The target was a bacterial Asp/Glu/hydantoin racemase.

Target sequence: MRYEKRITVLQTSFAKREDTIAYLEEHLPGITVDFITDSSLLPEIRKAGKPTQPVIRRMTLYAMAAEAMGADLILNSCSTVGEVADIYAQLVSVPVVKIDDPMAREAAALGDNIALIATLPTTLGPSRRAIQRYGQEQGRDIKFTEYLDQPAWEALAAGDSKRHNAILIESIRRLDAAGFDAIVMAQVSMRALLPDLREVRTPVLCSFYSGLDRVIDTVKQMCKA

Starting minibinder: SKSFGFPDDGDFSDEQLRQLEKMKREMEEGGETPSEFMLKNIDLMEDIEEEIDLEDVYRFLSR

In silico complex, binder last:
């Protein structure tokens, strides 16, 4: 086995576990991937409107447990708790990768005028805040335009995935014509649109797989001399 | 498709099935179509979207 490392994924839901394992194993033969999941965190955060001290404490304990169990790297796989990951990363001795961080870093590097697109309203905030943190660290005031694609949502809720995708593609093409520095797709499922967006001139960004690529690169660096 | 290579709804975890079955009971008790249920319950759809693709939710509710 070429990559005898352990990645522990800290999750707020059971989402994308199979996709995460498959993608990481494909690129890191021999890798160990395990999960610590607490599905109570998001409801608590939504009720309070922000991460609470109990949420921060619990996620910190999970990060420490992962380290004690032999994790070589911790992946924080929920954008909503990215700020919490900034805290617990200071309290463990292994690298912590945030799933949205490579997207956020790239968006901030592209300019100060960023479009965000989603079909579900609460998905926009985490992406905006991740990008905003990079701008603040650099003394920049990044401007965001958030587009909630209600017609695309209605098509999906009617069972018309083909029309849902067509509406989103058209919306992204309009954002492209408007002249943003980047367009951020705030829902991972929208990554499936990328093959139909090849002619869009504005960089179109999505998290999740860019975050997994960062994990892969980090593990590969660990295994070099 | 999925890393297991299973082409049907058998890919749902026990917890995912519990959530989907709860939604279906609520939809049926309310006399709603899948579309009506999903549009009226967007907060729930936002929670579920993290765990289950909403296209799969629609298909499950339509059974």
């Amino acid at each position: 086995m070429r990559y005898e490392k352990r990645i522990t994924v800290l999750q707020t839901s059971f989402a994308k576990r199979e996709d995460t394992i498959a993608y990481l194993e494909e690129h890191l033969p021999g890798i160990t991937v395990d999960f610590i999941t607490d599905s109570s965190l998001l409801p608590e955060i939504r009720k309070a409107g922000k991460p609470t001290q109990p949420v921060i404490r619990r996620m910190t304990l999970y990060a420490m447990a992962a380290e004690a169990m032999g994790a070589d790297l911790i992946l924080n796989s929920c954008s909503t708790v990215g700020e919490v990951a900034d805290i617990y990363a200071q309290l463990v001795s292994v690298p912590v990768v945030k799933i949205d961080d490579p997207m956020a870093r790239e968006a901030a590097a592209l300019g100060d005028n960023i479009a965000l697109i989603a079909t579900l309203p609460t998905t926009l905030g985490p992406s905006r805040r991740a990008i905003q943190r990079y701008g603040q660290e650099q003394g920049r005031d990044i401007k965001f335009t958030e587009y909630l694609d209600q017609p695309a949502w209605e098509a999906l809720a009617a069972g018309d995935s083909k029309r849902h995708n067509a509406i989103l593609i058209e919306s992204i093409r309009r954002l492209d014509a408007a002249g943003f520095d980047a367009i951020v797709m705030a829902q991972v499922s929208m990554r499936a649109l990328l093959p139909d967006l090849r002619e869009v001139r504005t960089p179109v960004l999505c998290s999740f797989y860019s975050g997994l690529d960062r994990v892969i690169d980090t593990v590969k660096q660990m295994c070099k001399a | 498709s999925k890393s297991f290579g299973f082409p049907d709804d058998g890919d749902f975890s026990d917890e995912q099935l519990r959530q989907l079955e709860k939604m279906k009971r609520e939809m049926e008790e309310g006399g709603e179509t899948p579309s009506e249920f999903m549009l009226k319950n967007i907060d729930l759809m936002e929670d579920i979207e993290e765990e289950i693709d909403l296209e799969d939710v629609y298909r499950f509710l339509s059974r």

All structures and binding effects described here were predicted by computation, and experiments might show something different.

The first mutant carried F4A and E51V. The binder's F4, in a loop, had no lasting contact with the target, while E51 in helix 3 lay against target S13. Predicted binding was essentially unchanged, and the starting design remained the parent, the best design so far and the basis for further swaps. Valine still met S13, suggesting that this contact did not require a charge.

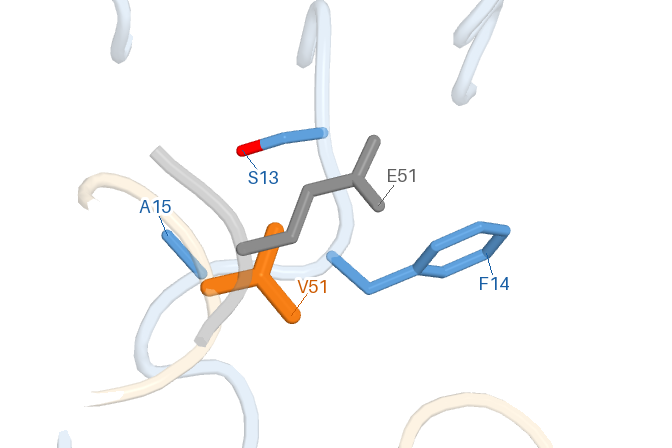
E51V is shown beside target S13, F14 and A15, with the old side chain in gray, the new one in orange and target residues in blue. Here and below, any dashes link polar atoms that lie close in one sampled model; the discussion ignores those that don't recur across predictions.

The next mutant paired E51V with I42D, replacing a helix 3 isoleucine that rested on target L120, P121 and W153. It was predicted to diminish binding greatly, and no reliable bound arrangement emerged. Since E51V had been tolerated, the likely cause was aspartate, whose charge is costly to bury against nonpolar side chains.

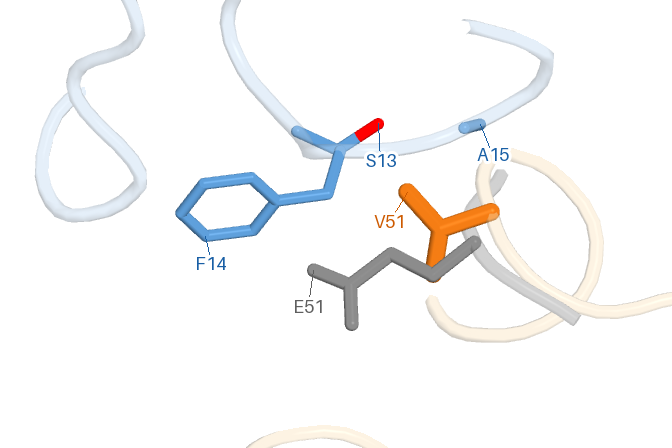
E51V appears near target S13, F14 and A15, with the mutant overlaid on the parent's pose.

M38I and E55M altered a helix 2 methionine touching target W153 and A157 and a helix 4 glutamate hydrogen-bonded to target S161. Together they sharply diminished predicted binding and left the binder's placement uncertain. Methionine cannot reproduce that hydrogen bond, and branched isoleucine may have fitted poorly, so either swap could have been responsible.

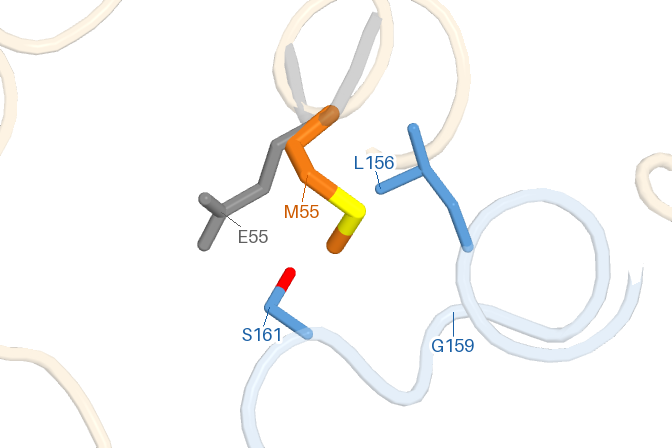
E55M is superimposed on the parent's pose beside target L156, G159 and S161.

L39A shortened a helix 2 leucine lying across target W153, E154 and A157. Its partner, E50D, shortened a helix 3 glutamate that only grazed target T12, S13, A15, K16, L42 and C78. Binding was predicted to diminish steeply, with no dependable pose. Lost nonpolar contact at position 39 was plausible as a cause, although E50D could not be excluded.

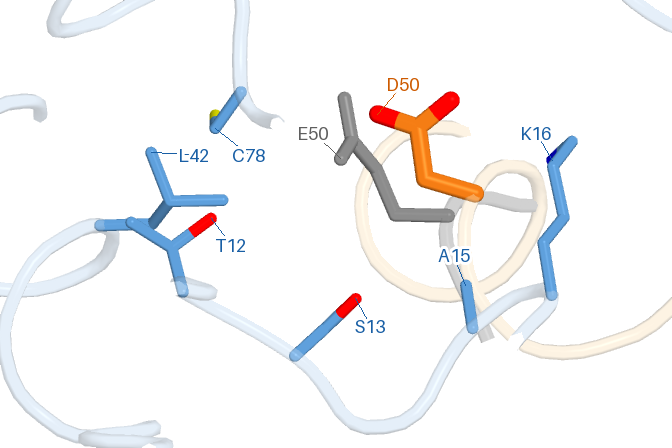
E50D is overlaid on the parent's pose among target T12, S13, A15, K16, L42 and C78.

The same two residues were then changed by L39F and E50D. This mutant, too, was predicted to diminish binding greatly. F39 reached target E154 and A157 but not W153, D50 brushed target S13, A15 and K16, and binder Y58 lost its hydrogen bond to the backbone of target A158. Leucine may have fitted better than a smaller or larger residue, or the shared E50D may have harmed both mutants.

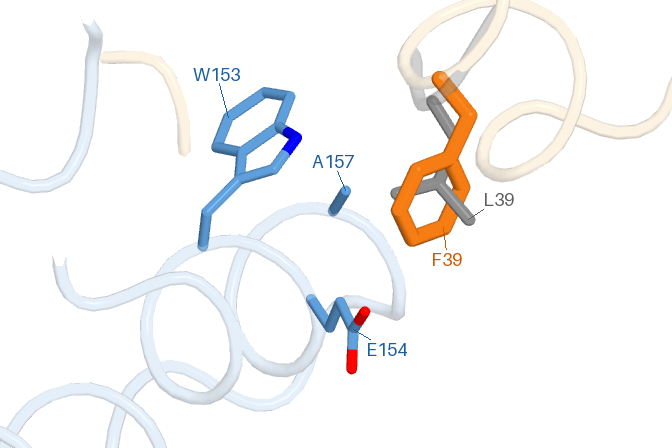
L39F is shown with target W153, E154 and A157.

M38W, combined with E51V, placed tryptophan where methionine had met target W153 and A157. Predicted binding diminished drastically, and the binder could not be placed with confidence. The earlier tolerance of E51V pointed to position 38, where a rigid ring probably could not follow the path of a flexible chain.

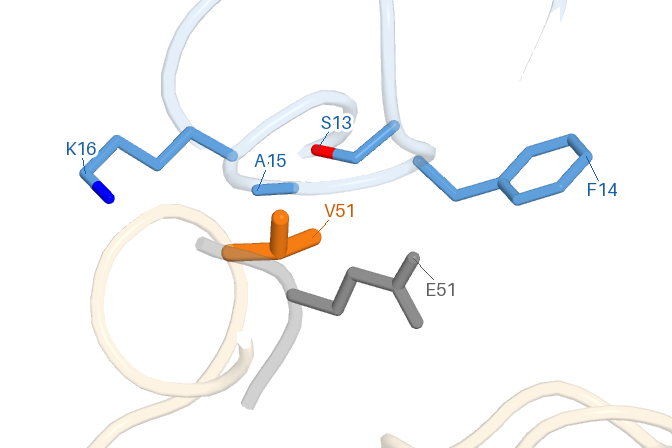
E51V is superimposed on the parent's pose near target S13, F14, A15 and K16.

S35F and E55Q changed two hydrogen-bonding residues: S35 in helix 2 bonded to the backbone of target A157, and E55 to target S161. The pair was predicted to diminish binding severely and gave no trustworthy pose. Phenylalanine replaces a hydroxyl with bulk, and glutamine removes a charge, but their effects could not be separated.

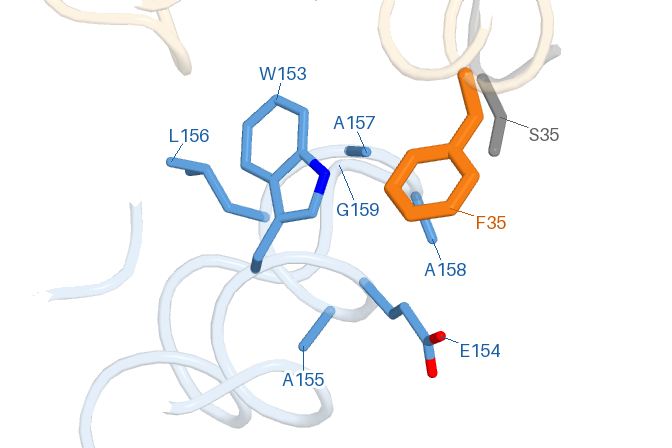
S35F is overlaid on the parent's pose beside target residues W153 through G159.

E51W and Y58H replaced the glutamate beside target S13 and a helix 4 tyrosine that covered target A157, A158 and G159 and bonded to the A158 backbone. This mutant was predicted to boost binding and became the parent. W51 lay against target F14 and A15, while H58 kept contact with A158 and G159 without the hydrogen bond. The tryptophan may have buried more nonpolar surface, though neither swap was tested alone.

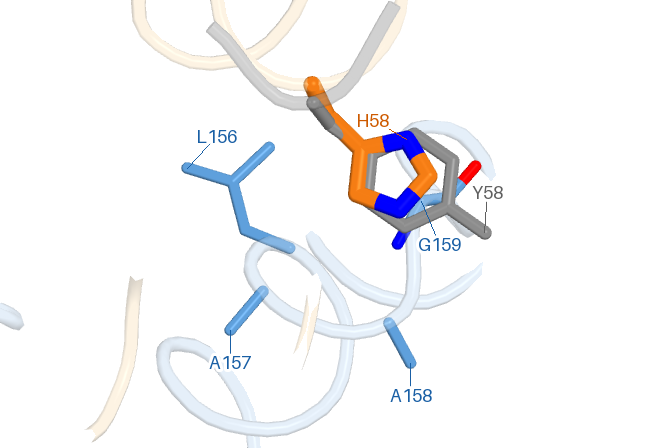
Y58H is shown with target L156, A157, A158 and G159.

E15F, I42M, L54I and E55L came next. In the parent, E15 in helix 1 touched target F14, I42 met the target's L120 patch, L54 in helix 4 contacted target W153 and L156, and E55 bonded to target S161. The swaps greatly diminished predicted binding, leaving no reliable pose. Losing the S161 bond or reshaping the side chains around W153 could each have contributed.

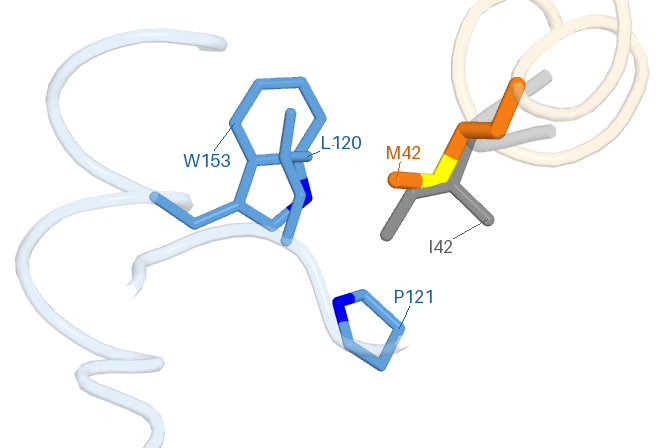
I42M is superimposed on the parent's pose beside target L120, P121 and W153.

Another mutant combined L39A, W51E, E55D and H58R. On the target, L39 had touched W153 and A157, W51 had met F14 and A15, E55 had bonded to S161, and H58 had covered A158 and G159. Binding was predicted to diminish markedly, and the placement was unresolved. With so many contacts disturbed, no single cause could be assigned.

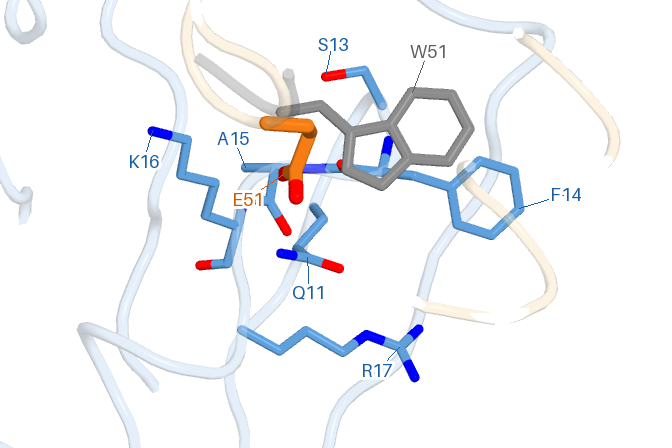
W51E is overlaid on the parent's pose near target Q11 and S13 through R17.

E15F and W51E changed the binder residues that lay against target F14. They were predicted to diminish binding. F15 made no persistent contact, and E51 only skimmed target S13, F14 and A15, so the loss probably reflected poorer coverage of this loop.

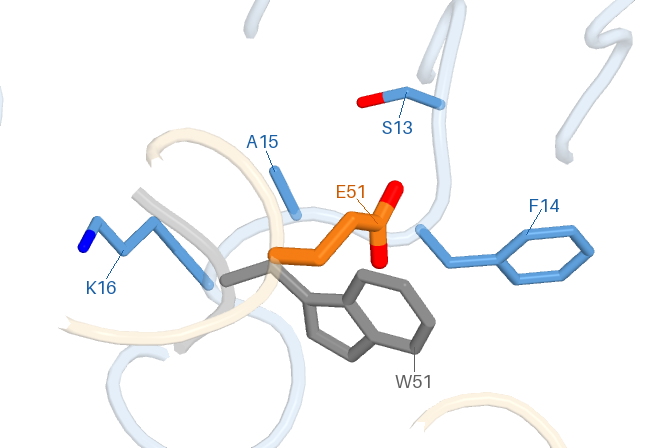
W51E is shown with target S13, F14, A15 and K16.

E32L changed a loop residue without lasting target contact, and E46A trimmed a helix 3 glutamate that touched target L120, P121 and T122 and hydrogen-bonded to T122. The pair boosted predicted binding and was carried forward. L32 remained free of steady contact, A46 touched only L120, and binder E49 gained contact with target Q187. The old hydrogen bonds may not have repaid the cost of stripping water from a carboxylate, although an indirect effect of E32L was also possible.

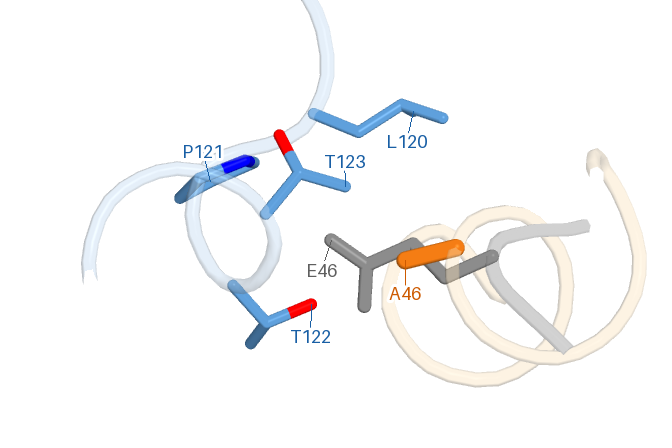
E46A is shown with target L120, P121, T122 and T123.

D47E lengthened a helix 3 aspartate that formed a salt bridge with target R46, while W51E removed the ring beside target F14 and A15. Predicted binding stayed about level, so the parent was retained. E47 kept the bridge and also lay along R46, and E51 touched target S13 and F14 and bonded to the F14 backbone. These contacts may have offset the missing tryptophan.

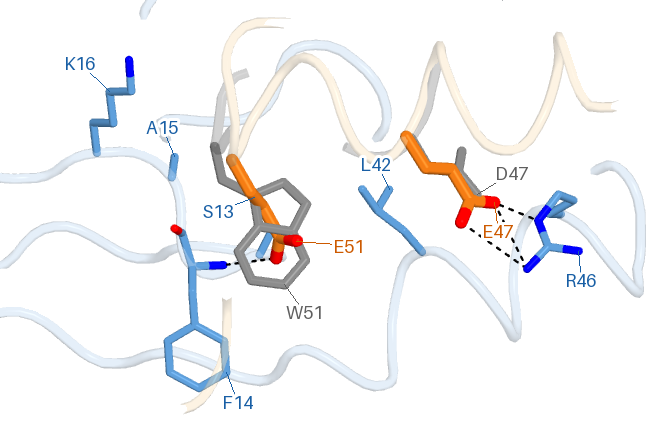
W51E and D47E are shown with target S13 through K16, L42 and R46.

G5L and E15Q replaced a loop glycine with no stable contact and the glutamate beside target F14. They made little difference to predicted binding and were not kept. L5 found no steady partner, and Q15 still touched F14, suggesting that charge was unnecessary there.

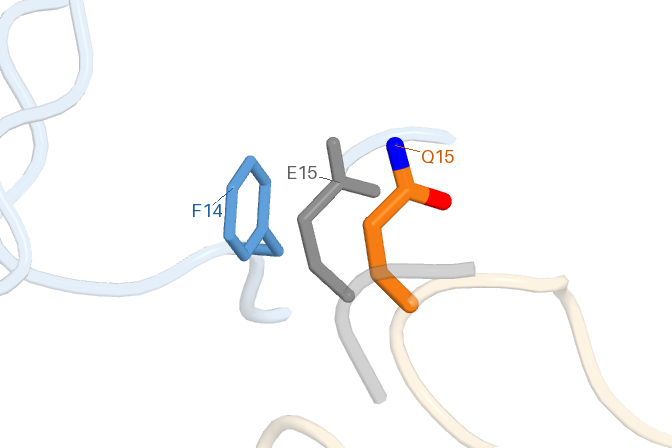
E15Q is shown with target F14.

P7K, S35A, I42P and D47E were then combined. Loop residue P7 had no lasting contact, S35 bonded to the backbone of target A157, I42 rested on target L120, P121 and W153, and D47 paired with target R46. The combination was predicted to boost binding and became the parent. E47 kept the salt bridge and reached target L42 and P43, binder M45 gained target L120, and binder E49 exchanged its L120 contact for a hydrogen bond to target Q187. These gains may have outweighed the apparent costs: A35 and P42 made only glancing contacts, and K7 approached the like charge of target K16. Proline is often tolerated near the start of a helix, but no individual swap could be credited.

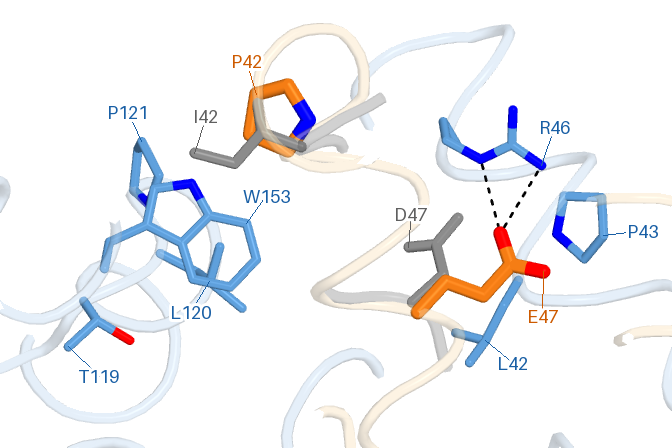
D47E and I42P are shown with target L42, P43, R46, L120, P121 and W153.

L39A and E55Q revisited the leucine on target W153, E154 and A157 and the glutamate bonded to target S161. Predicted binding diminished greatly. The binder adopted a different pose, in which A39 had no steady contact and Q55 touched target F14. One or both original residues probably helped to hold its orientation.

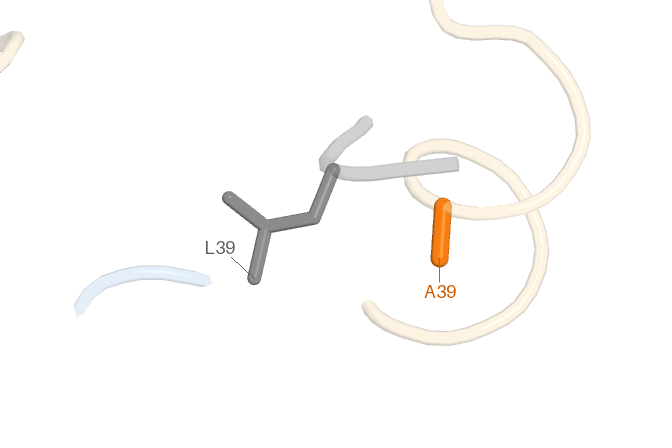
L39A is shown with the parent overlaid on the new pose and no target residue near enough to draw.

L39K and W51V replaced the same leucine and the tryptophan that now spanned target S13, F14 and A15. This mutant was predicted to diminish binding. K39 retained only target A157, and V51 only F14, suggesting that less nonpolar surface was buried at both sites.

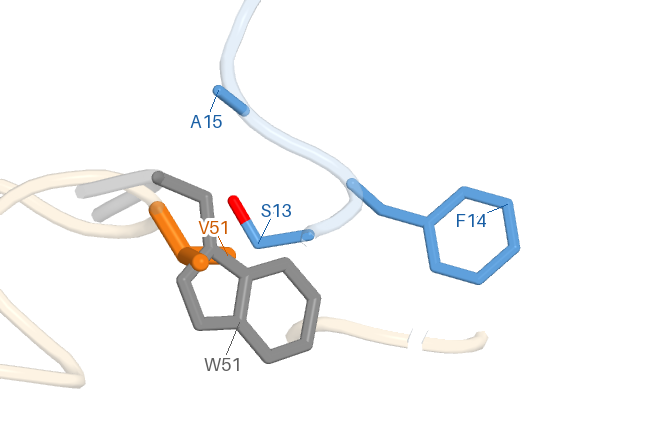
W51V is shown with target S13, F14 and A15.

The best design carried P7K, E32L, S35A, I42P, E46A, D47E, E51W and Y58H. Together these swaps were predicted to boost binding greatly over the start, with a confidently modelled interface.

Final sequence: SKSFGFKDDGDFSDEQLRQLEKMKREMEEGGLTPAEFMLKNPDLMAEIEEWIDLEDVHRFLSR

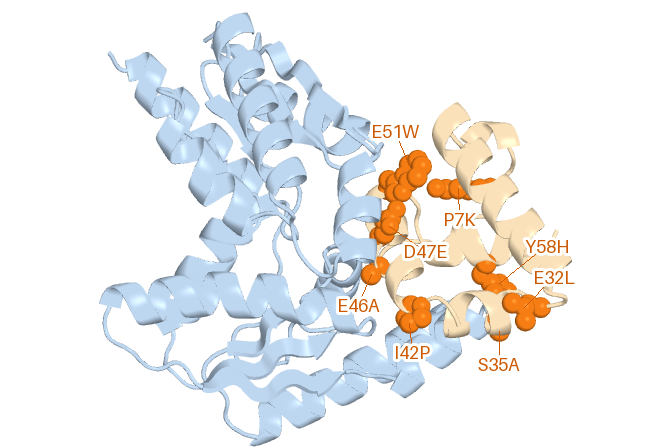
The final complex is shown with the target in pale blue, the binder in pale orange and the changed side chains as orange spheres.

The predictions favored a nonpolar cluster around target W153, formed by binder M38, L39, M45 and L54 and extending to target L120, L156 and A157. Beside it, the best design used E55 to hydrogen-bond to target S161, H58 to bond to the backbone of target A157 and G159, and E49 to bond to target Q187 and S189. The favored combinations also placed a small residue at binder position 46, glutamate at 47 against target R46, and tryptophan at 51 over the target's F14 loop, although glutamate at 51 did about as well when introduced with D47E.

The predictions argued most directly against aspartate at binder position 42 and tryptophan at 38. Every mutant that altered M38, L39, E50, L54 or E55 also fared worse, always alongside other swaps, so the predictions favored leaving these residues intact, even where a replacement looked conservative.